# Fitting a minibinder to a bacterial UPF0033 protein

The surface this binder covers is formed by two helices and their neighboring loops on a bacterial UPF0033 domain-containing protein. It mixes nonpolar side chains with charged and polar ones.

Target sequence: MSEFNQELDATGLNCPLPILRCKKAMNGMEVGEVIKVIATDPGAVKDFEAYCNQTGHELLSSGEEDGKFAFLIKKN

Starting binder, 70 residues: GSEEEAVKAIFEEVKKMIEGGASAKDALKFILKIAKENPGNPVVRIAVIRLTIYVLENTGDDDFDEEEED

Modelled complex:
Amino acid sequence: MSEFNQELDATGLNCPLPILRCKKAMNGMEVGEVIKVIATDPGAVKDFEAYCNQTGHELLSSGEEDGKFAFLIKKN
Amino acid sequence: GSEEEAVKAIFEEVKKMIEGGASAKDALKFILKIAKENPGNPVVRIAVIRLTIYVLENTGDDDFDEEEED
Repeated sequence: MSEFNQELDATGLNCPLPILRCKKAMNGMEVGEVIKVIATDPGAVKDFEAYCNQTGHELLSSGEEDGKFAFLIKKN
Repeated sequence: GSEEEAVKAIFEEVKKMIEGGASAKDALKFILKIAKENPGNPVVRIAVIRLTIYVLENTGDDDFDEEEED
């Protein structure tokens, strides 16, 4: 299920801007909420893995949608 | 490895910037410079991500936005 509370369009952004935007958006979220991030940089997969590992947020899913990369991240 | 030592030195430099009162904007600009000088280096890319998170967690998101990387 692709359920999420917030959505972030990070398409066209290069390292580290998708992470910066995602962190800023998540600061406004409640614990337990989920953000969907859409990115076009193929390096974003490893970037968001590192982000979740460092922050403690949960990477619920990562995958490709319509030629882009989509991530679901739960705020812990 | 010497790459690991270089990354450690960059982390220490950024920590010193923050402890010395540098803004998130100034620290992120330094981090972006490191990324631009090392394109395609996977070790540096991960360090850039970790440093970005560190800066944002220790400075409170001082109005920095990608529009200012220009």

All structures and binding outcomes here are computed rather than measured.

The binder's third helix lies across the site. Its Arg45 forms salt bridges with the target's Asp41 and Asp47, while its Ile49, Ile53 and Leu56 meet the area around the target's Ile19, Leu20 and Tyr51. The second helix and the tail add contacts. Each trial edits the best binder so far, called the reference.

## Trial 1: L28V and L56Q

Introducing L28V and L56Q into the binder lowers its predicted affinity. Val28, in the second helix, sits more firmly against the target's Leu20. Gln56, however, leaves Leu20 and hydrogen-bonds to the target's Asn27, while the binder's Ile49 and Thr52 slip off the target's Pro16. The new bond may not repay the lost nonpolar packing.

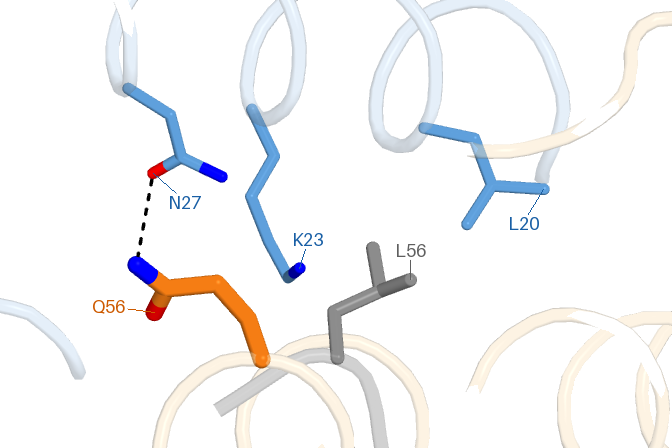
L56Q beside the target's Leu20, Lys23 and Asn27, with the old side chain gray, the new one orange and target residues blue. The close-ups each come from a single predicted structure, whose polar contacts are dashed; the text counts only contacts that most of the models share.

## Trial 2: I53S and E66Q

Next come I53S and E66Q, and predicted affinity drops sharply. No reliable bound structure emerges. In the reference, Ile53 rests on the target's Ile19, Tyr51 and Gln54, whereas the tail's Glu66 only grazes its Arg21. Small, polar serine is the likelier culprit.

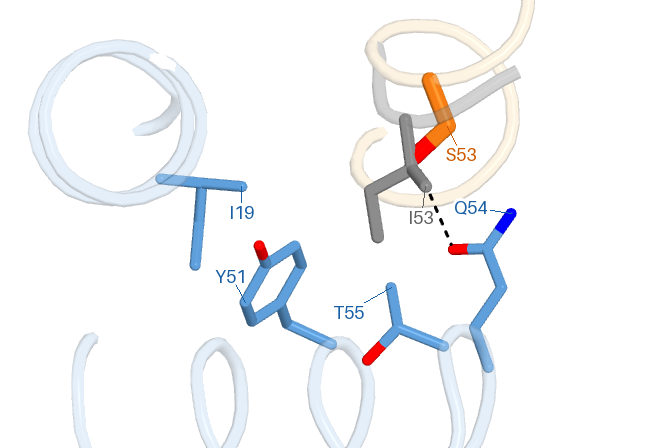
I53S with the target's Ile19, Tyr51, Gln54 and Thr55.

## Trial 3: I49A and Y54E

The variant with I49A and Y54E is a weaker predicted binder than the reference. Ile49 reaches the target's Pro16, Ile19 and Asp47, but alanine keeps only Asp47. Binder position 54 hardly meets the target either way, which points to the lost bulk at 49.

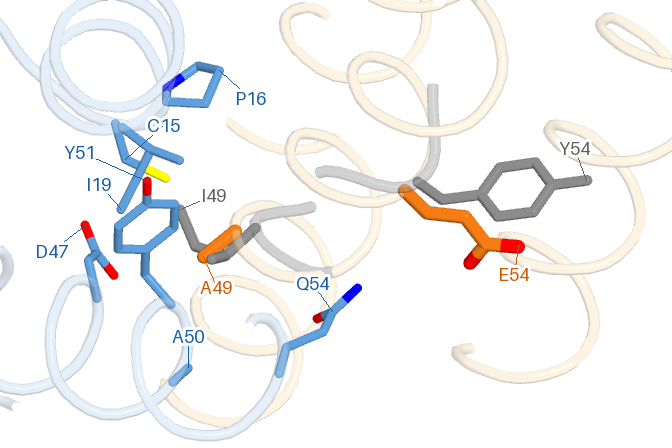
I49A and Y54E near the target's Pro16, Ile19, Asp47 and Gln54.

## Trial 4: I53K and Y54W

For I53K with Y54W, the model expects binding to fall steeply. Again it cannot place the binder with confidence. Lysine would bring a charge to the target's Ile19 and Tyr51, where shedding water is probably costly, though the bulky tryptophan could contribute too.

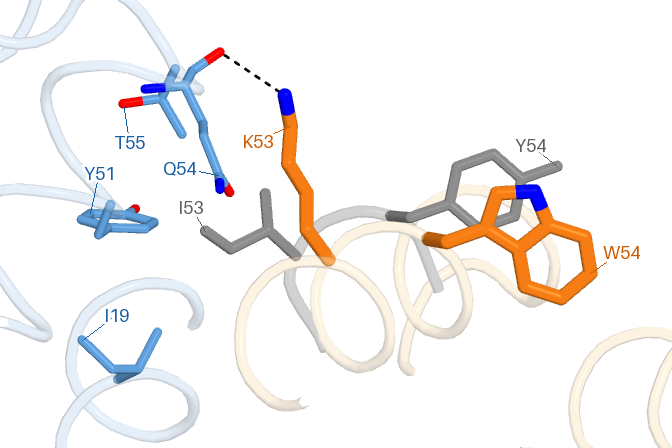
I53K and Y54W with the target's Ile19, Tyr51 and Gln54.

## Trial 5: R50K, D65N and E67Y

Introducing R50K, D65N and E67Y leaves predicted affinity about unchanged, so the reference stays. Lys50 still leans on the target's Gln54 but loses arginine's backbone hydrogen bond. In the tail, Asn65 remains peripheral, and Tyr67 trades a salt bridge with the target's Arg21 for contact with its Leu20. Gains and losses may cancel.

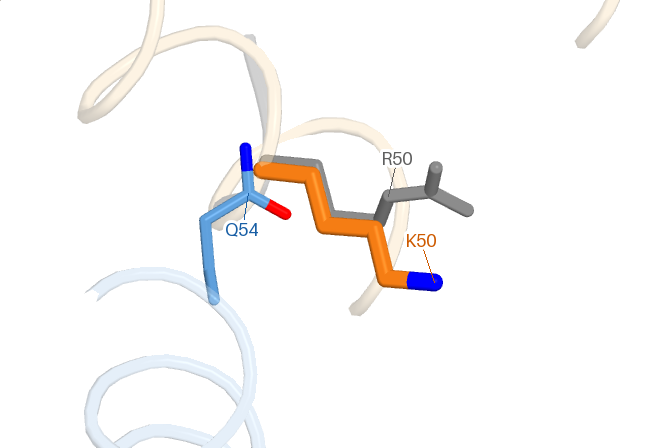
R50K beside the target's Gln54.

## Trial 6: L28Y, L32H and I53V

With L28Y, L32H and I53V, predicted affinity worsens. Tyr28 only brushes the target's Leu20, as leucine does, and His32 loosens the hold on its Pro16. Val53 keeps the target's Tyr51 and Gln54 but, one carbon shorter, misses Ile19. Either gap could explain the decline.

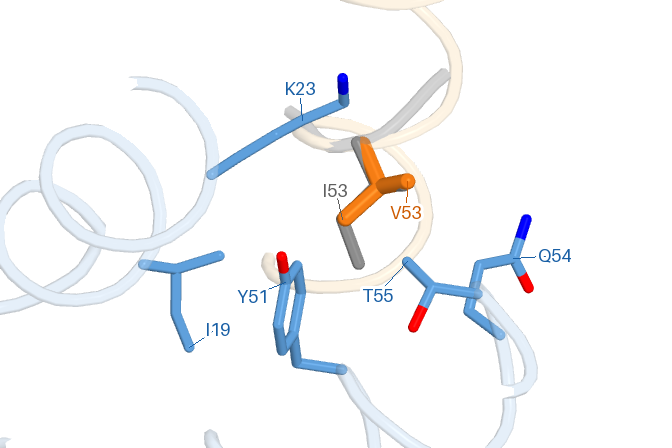
I53V with the target's Ile19, Tyr51 and Gln54.

## Trial 7: R45K and Y54N

Compared with the reference, R45K plus Y54N gives a weaker modelled binder. Lys45 keeps the salt bridge to the target's Asp47 but loses Asp41, Cys15 and Gly43, while the binder's Asn54 stays marginal. Arginine's broad guanidinium group can span two carboxylates, which lysine's compact tip apparently cannot do here.

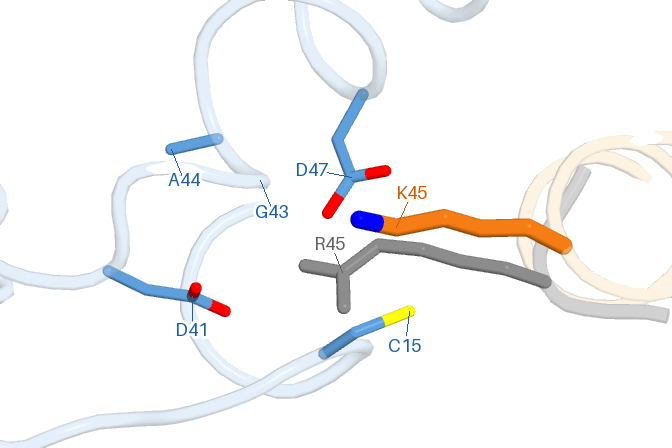
R45K with the target's Cys15, Asp41, Gly43 and Asp47.

## Trial 8: L56M, E67I and E69N

For L56M, E67I and E69N, the model expects binding to rise. Met56 keeps the target's Leu20 and Lys23 and extends to Lys24. Ile67 gives up the Arg21 salt bridge to rest on the target's Leu17. Asn69, replacing a largely idle glutamate, hydrogen-bonds to the target backbone at Gly12 and Asn14. The binder's Glu57 also gains a salt bridge with the target's Lys23.

Methionine's reach and a better anchored tail are both plausible causes. All three edits enter the reference.

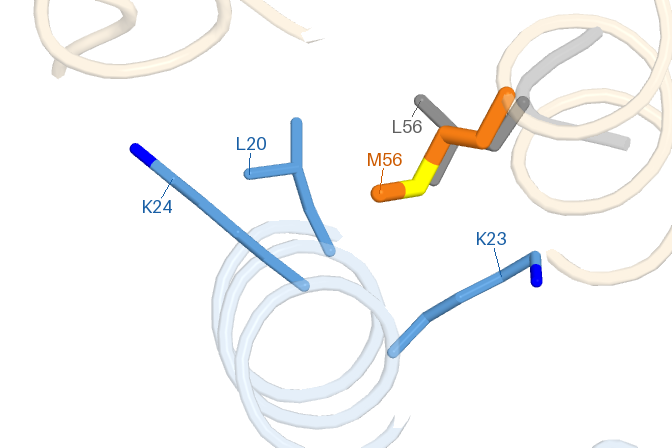
L56M with the target's Leu20, Lys23 and Lys24.

## Trial 9: R45E and E68I

Introducing R45E and E68I greatly decreases predicted affinity. Glu45 puts a negative charge beside the target's Asp41 and Asp47, presumably turning attraction into repulsion. The tail's Ile68 finds the target's Leu20 and Arg21, but the third helix loses packing against its Lys23 and Lys24.

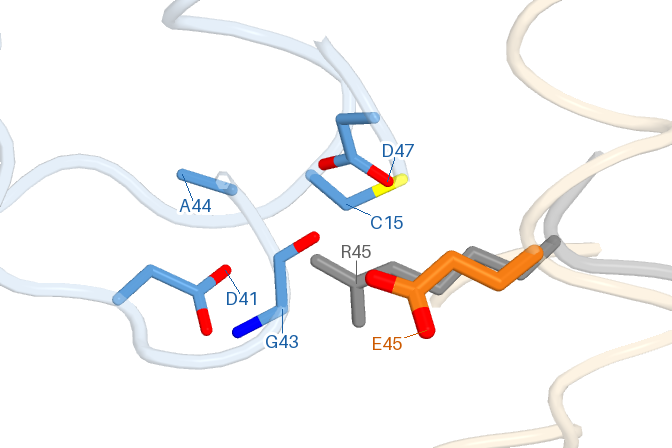
R45E near the target's Asp41 and Asp47.

## Trial 10: R45T and I53S

The edits are R45T and I53S, and predicted affinity is far worse. No dependable complex forms in the model. Threonine lacks the length and charge to bridge the target's aspartates, and serine would offer little cover for its Tyr51. Either might suffice to dislodge the binder.

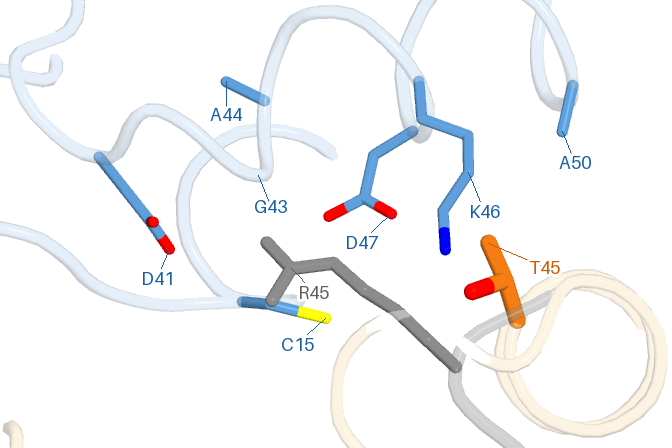
R45T with the target's Cys15, Asp41, Gly43 and Asp47.

## Trial 11: I49V, T52L and E68Y

As a variant of the reference, I49V with T52L and E68Y is predicted to bind more weakly. Val49 shifts from the target's Pro16 toward Ala50 and Tyr51, and Leu52 keeps threonine's partners. Tyr68 gains a hydrogen bond to the target's Leu20 backbone. Meanwhile the binder's Glu57 loses its salt bridge and Met56 leaves the target's Lys24, suggesting a less favorable seating of the helix.

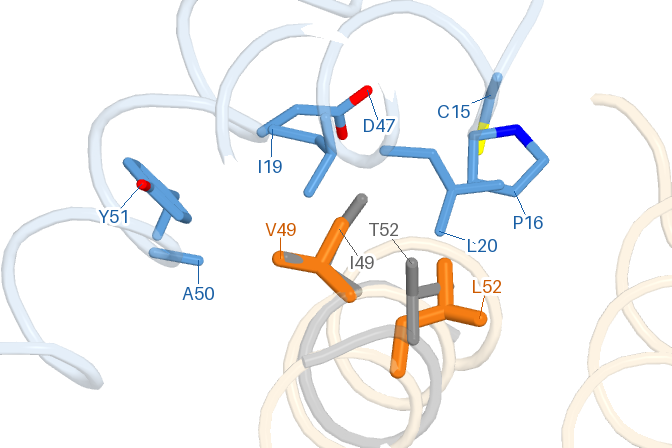
I49V and T52L with the target's Pro16, Ile19, Leu20 and Tyr51.

## Trial 12: L32E and F64Y

For L32E and F64Y, the model expects binding to hold roughly steady, and neither is kept. Glu32 still lies against the target's Pro16, perhaps using its carbon stem. Tyr64 preserves the tail's aromatic contact with the target's Leu20 and adds Lys24.

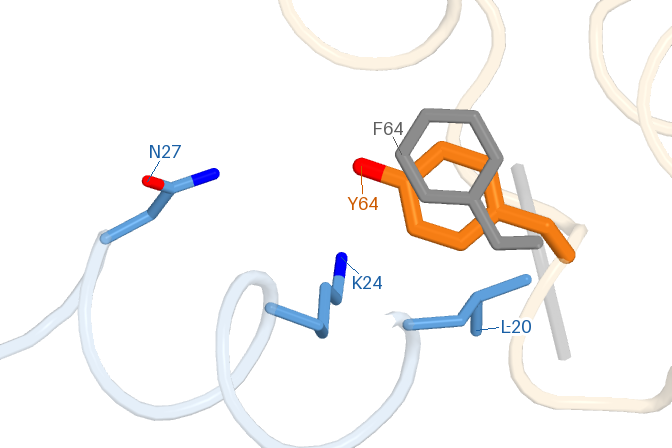
F64Y beside the target's Leu20 and Lys24.

## Trial 13: R45Q and E57K

Introducing R45Q and E57K cuts predicted affinity severely. Neutral Gln45 merely skims the target's Gly43 and Asp47. Lys57 drifts from the target's Lys23, whose charge it now shares. Losing salt bridges at both ends of the helix is the likely cause.

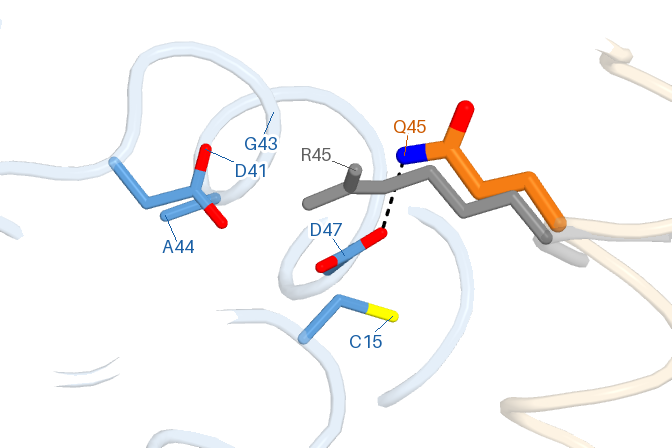
R45Q with the target's Asp41, Gly43 and Asp47.

## Trial 14: L28A, I49V and D62V

With L28A, I49V and D62V, predicted affinity declines. Ala28 no longer reaches the target's Leu20, and Val49 again moves from its Pro16 toward Ala50 and Tyr51. Val62 stays at the fringe, while the binder's Asp65 loses a salt bridge to the target's Lys24. The shortened side chains may fill the interface less well.

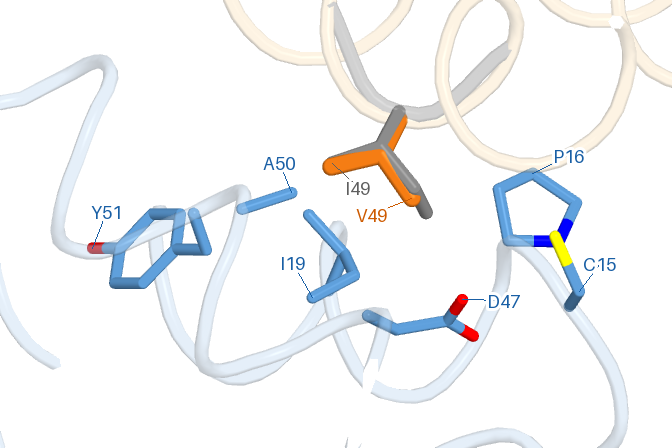
I49V with the target's Pro16, Ile19, Ala50 and Tyr51.

## Trial 15: L32M and D70Q

The variant carrying L32M and D70Q is a stronger predicted binder than the reference. Met32 keeps the target's Pro16 and also reaches Leu17, while the binder's Ile67 gains a backbone hydrogen bond with the target's Arg21. Position 70 makes no lasting contact before or after, so methionine's reach is the likelier explanation. Both edits carry forward.

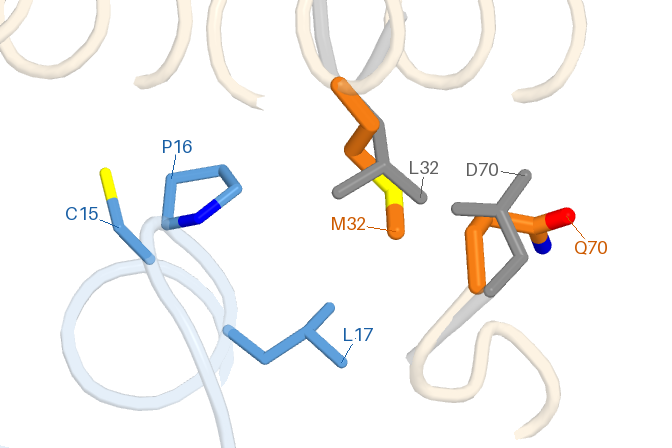
L32M and D70Q, with the target's Cys15, Pro16 and Leu17.

## Trial 16: L28M and R50K

For L28M and R50K, the model expects binding to rise. Met28 rests on the target's Leu20, as leucine does, and Lys50 settles against its Gln54, which arginine now only grazes. The binder's Thr52 and Ile53 lose some packing, so the contacts don't clearly explain the gain. This becomes the reference.

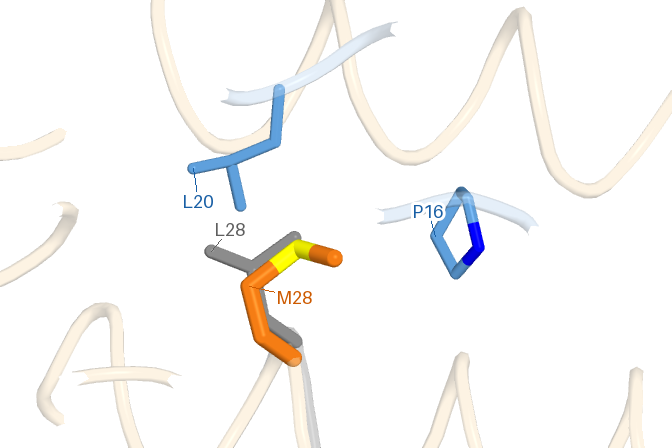
L28M beside the target's Pro16 and Leu20.

## Trial 17: I49E and N69Q

Introducing I49E and N69Q strongly decreases predicted affinity. Gln69 retains the hydrogen bonds to the target's Gly12 and Asn14. Glu49 keeps isoleucine's partners and even bonds to the target's Tyr51 backbone, but places a negative charge beside its Asp47 and nonpolar Ile19. Repulsion and the cost of burying that charge probably outweigh the added bond.

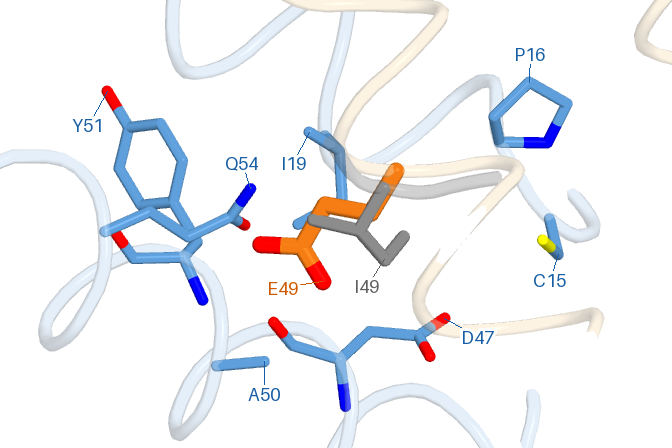
I49E with the target's Ile19, Asp47 and Tyr51.

## Trial 18: M32F and F64M

With M32F and F64M, predicted affinity worsens. Phe32 keeps the target's Pro16 but loses Leu17. Met64 abandons both the target's Leu20 and a backbone hydrogen bond with its Arg21, and other tail contacts loosen. An aromatic ring at 64 may help hold the tail in place.

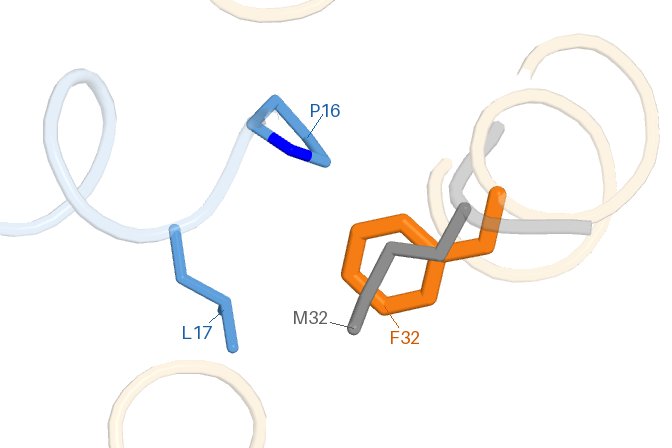
M32F beside the target's Pro16 and Leu17.

## The best design

The best design comes from trial 16 and carries L28M, L32M, R50K, L56M, E67I, E69N and D70Q. It is predicted to bind far better than the start, with a confidently modelled interface.

Final binder: GSEEEAVKAIFEEVKKMIEGGASAKDAMKFIMKIAKENPGNPVVRIAVIKLTIYVMENTGDDDFDEIENQ

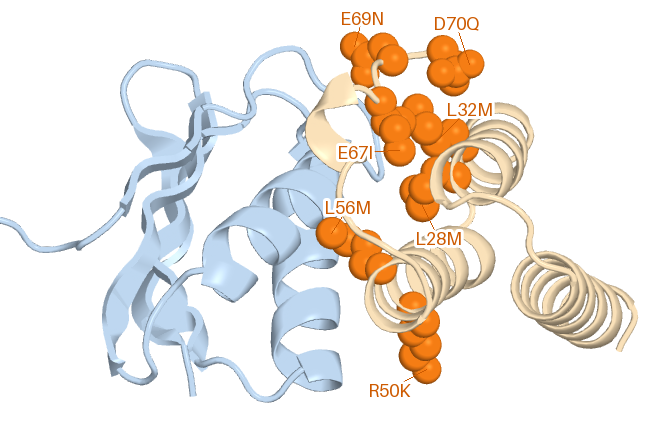
The final complex, with the target pale blue, the binder pale orange and side chains that differ from the start as orange spheres.

## What this target wants

Edits always came in groups, so individual roles are inferred. The predictions favor a third helix carried by Arg45, paired with the target's Asp41 and Asp47, and by isoleucines at 49 and 53, covering the area around its Ile19 and Tyr51. Every variant replacing one of these fares worse. Glu57 complements the target's Lys23 at the far end.

Around that core, they favor flexible, nonpolar methionines at binder positions 28, 32 and 56, against the target's Pro16, Leu17 and Leu20, with Lys50 beside its Gln54. In the tail, they favor an aromatic at 64, a nonpolar residue at 67 and an amide at 69 that bonds to the target backbone.

They disfavor acidic side chains near the target's aspartates, and smaller or charged replacements at binder positions 49 and 53. An extra hydrogen bond does not appear to make up for a mismatched charge.